Scientist: The target is acetoacetate decarboxylase from Streptomyces.

Target sequence: MSDPTGGSDTSGDTRDPGDTGDGGGTEVPYPPAPWRSRGEMSLGLLPARHRRAVPPDLRPLGSAARLGIGLVRYREGTLSYDELMLGTLVRRGHRAGLLIERIWVSDPASMWGGRRIWRVPKEMAEFSWTDRSVTIHDGDGLLAGVTLRPGRVRIPAVPLMAPGFGGSADERLFIPGRLVGTVRRQAMEITAWSDRLPSLKRPRTRIAVVVHPFRMTVPGPVHC

Starting minibinder: MDEEIIKELSKKAEKLFEGGLEKQIKTMFEIMEEIEKKKIKREEVEEVRKIVMKKAKKLYEKEEDEDKKELIEFGMDITEFVVDSVEK

Colleague: However plausible, the structures and binding effects here are computed, not measured.

Scientist: The binder's Met28 touches target Ile207, its Phe29 touches Leu61 and Leu89, and its Glu36 touches Gly62. Compare p.Met28Trp + p.Phe29Leu + p.Glu36Met with the start: which is predicted to bind more tightly?

Colleague: The start, by far. The variant has no reliable placement on the target. Altered hydrophobic packing may be responsible, but no single change can be blamed.

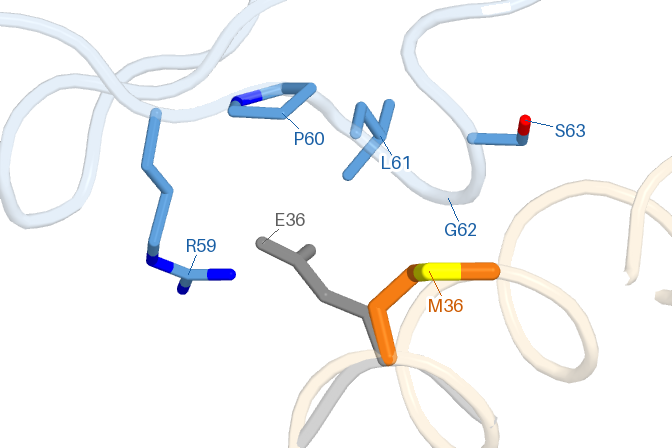
Close-up of p.Glu36Met overlaid on the earlier pose, with the old side chain gray, the new orange, and target Arg59 to Ser63 blue. Only one of the repeated predictions is pictured each time, with dashes for its possible hydrogen bonds; the discussion ignores those that don't recur across predictions.

Scientist: Binder Glu36 meets target Gly62, while binder Glu70 hydrogen-bonds to the backbone of Arg152 and Val153, and binder Ser85 to Ser63 and Arg66. True or false: p.Glu36Asp + p.Glu70Tyr + p.Ser85Trp would boost affinity.

Colleague: False; predicted affinity drops sharply, and no dependable pose emerges. Bulky aromatics probably cannot reproduce those hydrogen bonds.

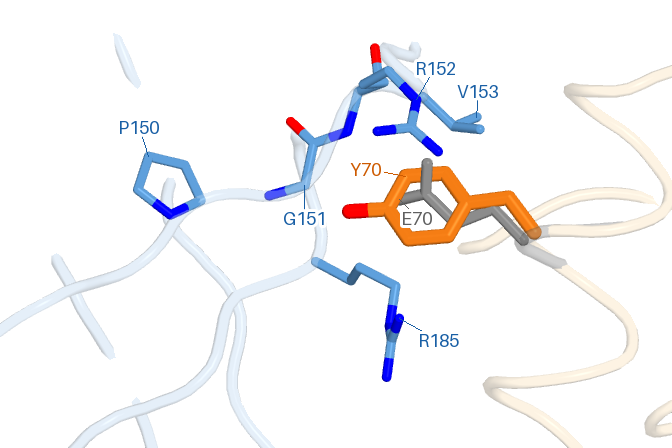
The p.Glu70Tyr change, overlaid on the earlier pose beside target Arg152 and Val153.

Scientist: Binder Asp67 touches target Val153; binder Asp84 and Glu87 form salt bridges with target Arg202 and Arg51, respectively. Label p.Asp67Asn + p.Asp84Leu + p.Glu87Met as gain, loss or neutral for binding.

Colleague: A large predicted loss. The new Leu84 contacts target Pro47, Lys201 and Arg202, but Asn67 and Met87 only graze the target. The binder shifts, pulling its Leu21 off Ile155, Val183 and Arg184. Removing three negative charges probably suits this arginine-rich surface poorly.

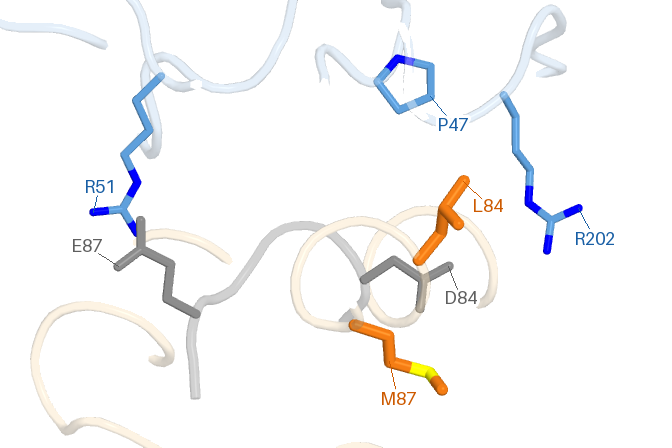
The p.Asp84Leu + p.Glu87Met changes with target Pro47, Arg51 and Arg202.

Scientist: Binder Phe81, in helix 4, rests against target Leu45, Arg66 and Ile207. Which should bind more tightly, p.Phe81Glu or the running best?

Colleague: The variant is predicted to, and becomes the running best. Its Glu81 still touches target Ile207 and forms a salt bridge with Arg66. That charge pairing apparently outweighs the lost Leu45 contact.

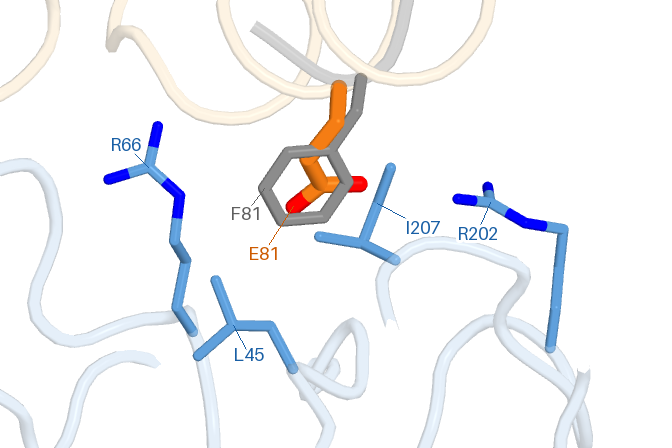
The p.Phe81Glu change with target Leu45, Arg66 and Ile207.

Scientist: Binder Leu21, in helix 2, sits against target Ile155, Val183, Arg184 and Arg185. True or false: p.Leu21Glu would raise affinity.

Colleague: False; computed affinity falls steeply, with no convincing pose. Despite the nearby arginines, this spot seems to need nonpolar packing, and burying a carboxylate against isoleucine and valine is costly.

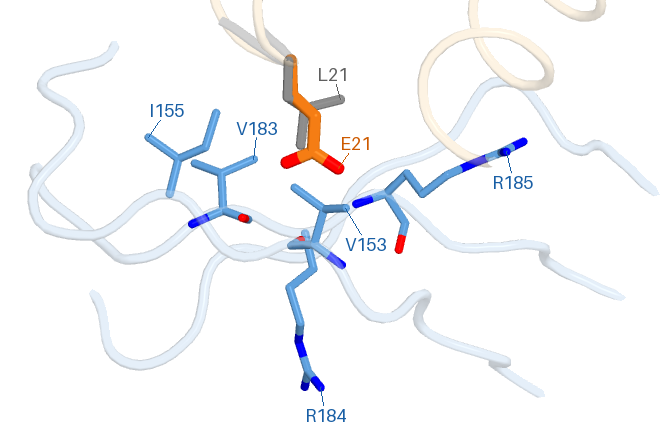
The p.Leu21Glu change, overlaid on the earlier pose near target Ile155 and Val183.

Scientist: Besides making its hydrogen bonds, binder Glu70 lies against target Gly151, Arg152, Val153 and Arg185. Is p.Glu70Arg a gain, a loss or neutral?

Colleague: A large predicted loss, leaving the binder's placement uncertain. Arginine's side chain cannot accept hydrogen bonds from backbone amides, and it probably repels the target's arginines.

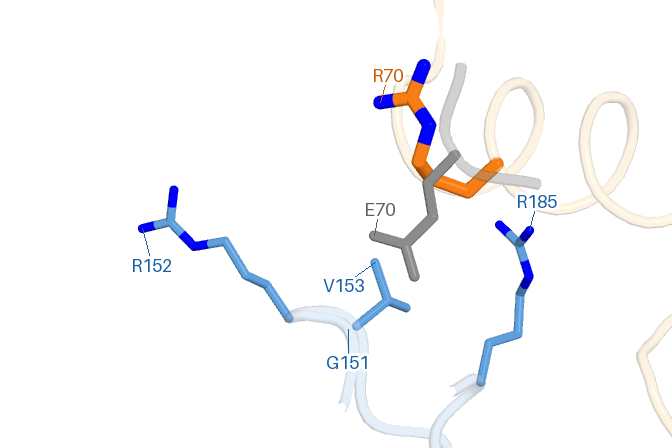
The p.Glu70Arg change with target Arg152, Val153 and Arg185.

Scientist: Binder Asp77, in helix 4, forms salt bridges with target Arg185 and Arg206. Compare p.Asp77Glu with the running best: which is expected to bind more tightly?

Colleague: The running best. The new Glu77 keeps both bridges, so the contacts don't explain the decline. Perhaps the longer side chain fits less comfortably.

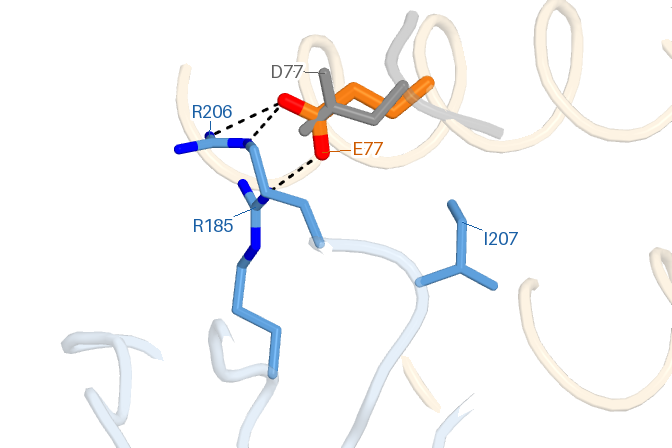
The p.Asp77Glu change with target Arg185 and Arg206.

Scientist: Return to binder Leu21, against target Ile155 and Val183 to Arg185. True or false: p.Leu21Pro would boost affinity.

Colleague: True; predicted affinity rises greatly, making this the running best. Pro21 retains target Ile155, Arg184 and Arg185. Binder Glu22 picks up Ile155 and Val183, though binder Glu33 loses Leu61. Compact, rigid and uncharged, proline may seat this part of the helix better.

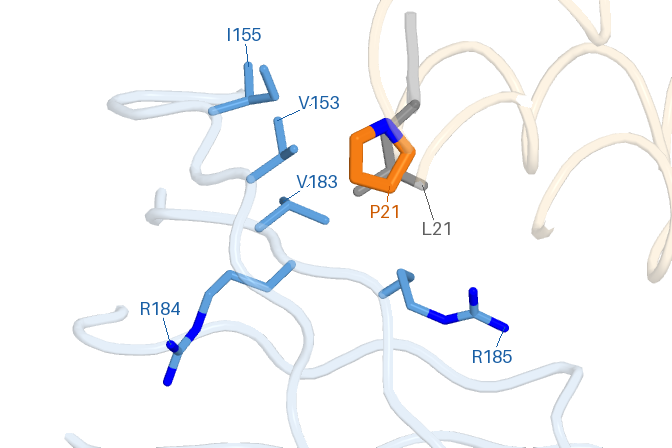
The p.Leu21Pro change with target Ile155 and Val183 to Arg185.

Scientist: Binder Leu71, in helix 4, touches target Val153. Label p.Leu71Phe as gain, loss or neutral.

Colleague: A large loss in modelled binding. Phe71 still meets target Val153, but binder Glu70 no longer packs against Arg152. The ring may disturb its neighbor's fit.

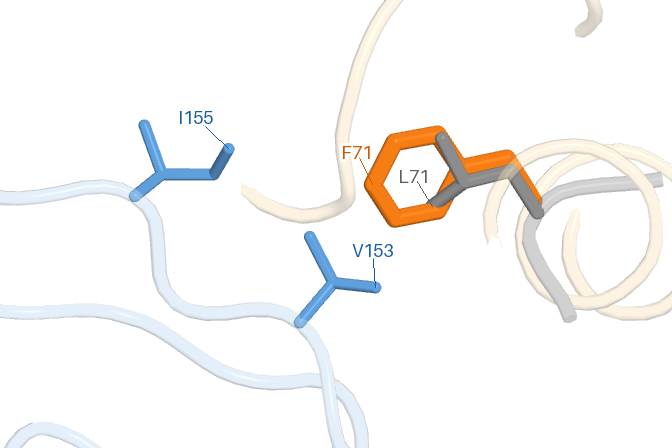
The p.Leu71Phe change with target Val153 and Ile155.

Scientist: The binder's Glu33 pairs with target Arg91, its Glu70 holds the Arg152 loop, and its Ser85 now only brushes Gly62, Ser63 and Arg66. Which is predicted to bind more tightly, p.Glu33Ala + p.Glu70Ile + p.Ser85Thr or the running best?

Colleague: The running best, by a wide margin; the variant finds no reliable pose. Losing a salt bridge and the loop's hydrogen bonds could explain it, though the effects aren't separated.

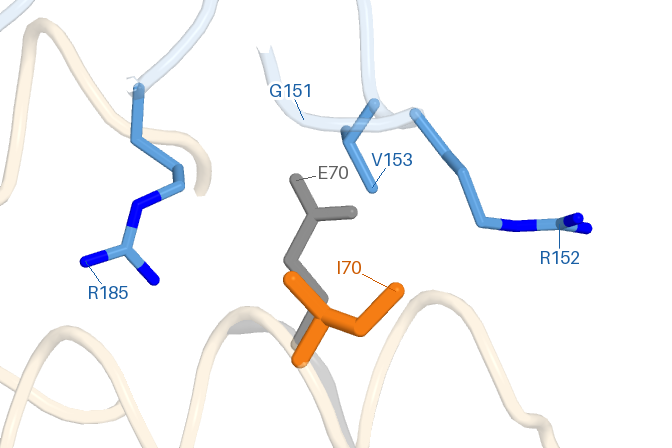
The p.Glu70Ile change, overlaid on the earlier pose beside target Arg152 and Val153.

Scientist: In the running best, Met32 skims target Leu61 and Gly62, Glu36 forms a salt bridge with target Arg59, and Asp84 grazes target Arg66. True or false: p.Met32Tyr + p.Glu36Ser + p.Asp84Gly would raise affinity.

Colleague: True; predicted affinity goes up, and all three carry forward. Tyr32 lies against target Leu61 and Gly62, Ser36 hydrogen-bonds to target Arg59, and Gly84's backbone to target Arg66. Binder Glu33 also regains Leu61. Fuller packing may help, but the credit belongs to the combination.

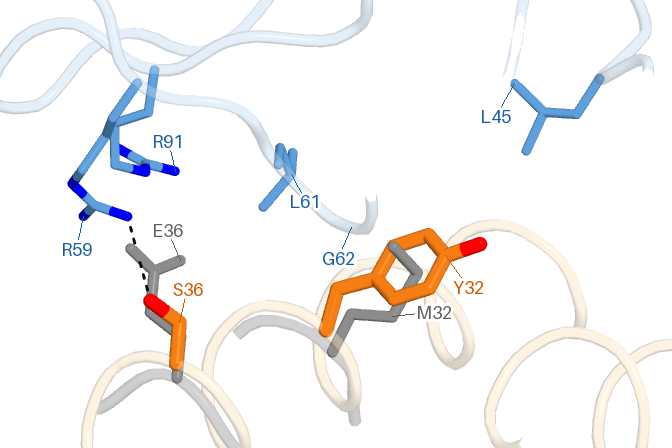
The p.Met32Tyr + p.Glu36Ser changes with target Arg59, Leu61 and Gly62.

Scientist: Binder Phe74 contacts target Arg185 and Val209; binder Glu81 and Glu87 pair with target Arg66 and Arg51. Is p.Phe74Asp + p.Glu81Tyr + p.Glu87Tyr a gain, a loss or neutral?

Colleague: A large predicted loss, in a different pose. Asp74 now pairs with target Arg66, Tyr81 meets target Leu61 and Leu89, and Tyr87 meets target Arg91. The rearranged charges and rings probably no longer match the original site.

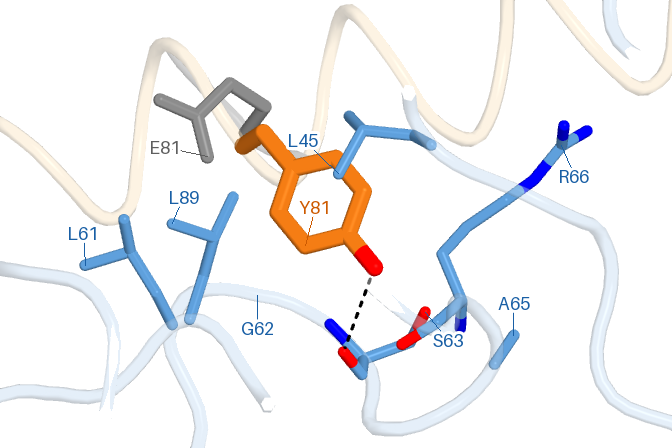
The p.Glu81Tyr change near target Leu61, Arg66 and Leu89, with the old binder overlaid on the new pose.

Scientist: Binder Phe74 and Glu87 have those same partners, and its Asp77 bridges target Arg185 and Arg206. Compare p.Phe74Thr + p.Asp77Trp + p.Glu87Tyr with the running best: which is modelled as tighter?

Colleague: The running best, by far. The variant cannot be placed with confidence, plausibly because it gives up both the phenylalanine's packing and the acids' salt bridges.

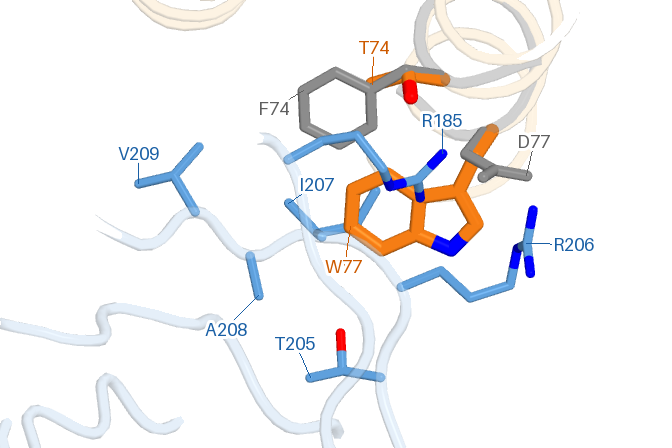
The p.Phe74Thr + p.Asp77Trp changes, overlaid on the earlier pose near target Arg185, Arg206 and Val209.

Scientist: Binder Glu33, Asp67 and Glu87 pair with target Arg91, Arg152 and Arg51, respectively. True or false: p.Glu33His + p.Asp67Trp + p.Glu87Asp would boost affinity.

Colleague: False; predicted affinity plunges. None of the new residues keeps a stable contact, and the binder shifts, taking its Pro21 off target Val183, Arg184 and Arg185. Those salt bridges may together hold the binder in register.

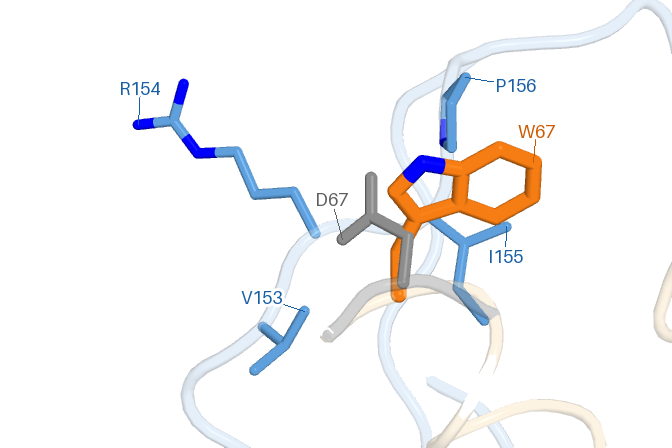
The p.Asp67Trp change near target Val153 to Pro156, with the old binder overlaid on the new pose.

Scientist: Binder Leu71 still rests on target Val153. Label p.Leu71Trp as gain, loss or neutral.

Colleague: A predicted loss. Trp71 keeps target Val153 and reaches Ile155, Arg184 and Arg185, but binder Pro21 loses those arginines and binder Glu22 loses Ile155. As with phenylalanine, extra bulk seems to disrupt other contacts.

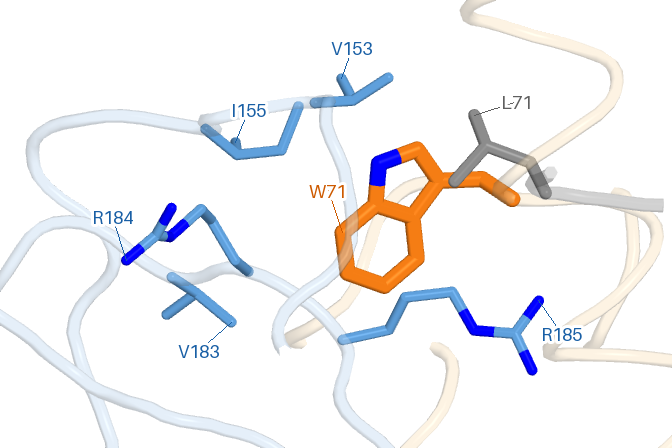
The p.Leu71Trp change with target Val153, Ile155, Arg184 and Arg185.

Scientist: Which design is best overall?

Colleague: The one carrying p.Leu21Pro + p.Met32Tyr + p.Glu36Ser + p.Phe81Glu + p.Asp84Gly. It is predicted to bind far better than the start, with a confidently modelled interface.

Final sequence: MDEEIIKELSKKAEKLFEGGPEKQIKTMFEIYEEISKKKIKREEVEEVRKIVMKKAKKLYEKEEDEDKKELIEFGMDITEEVVGSVEK

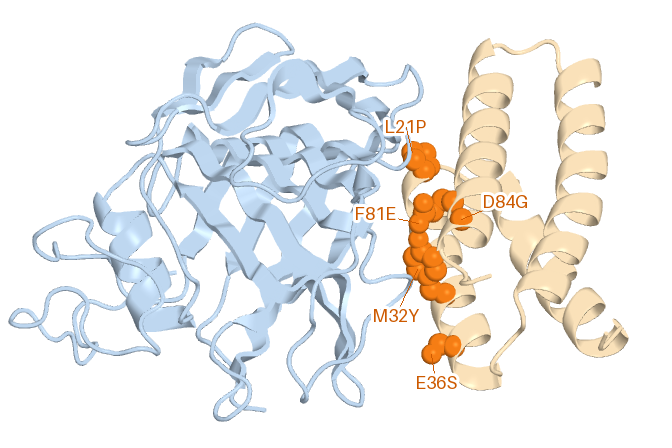
The final complex, with the target pale blue, the binder pale orange, and side chains differing from the start as orange spheres.

Scientist: What does this target want from a binder?

Colleague: The predictions favor acids facing its arginines. Single changes support binder Glu81 beside target Arg66, Glu70 against the target's Arg152 loop, and aspartate over glutamate at binder position 77. Binder Glu33, Asp67 and Glu87 add salt bridges, though their evidence comes from combined changes.

They also favor well-fitted nonpolar side chains: proline at binder position 21 and leucine at 71, with Met28, Phe29 and Phe74 retained. Binder Tyr32, Ser36 and Gly84 are favored as a set, supplying packing and hydrogen bonds.

They argue against an acid at 21, a positive charge at 70, aromatic bulk at 71, and stripping away several salt bridges at once.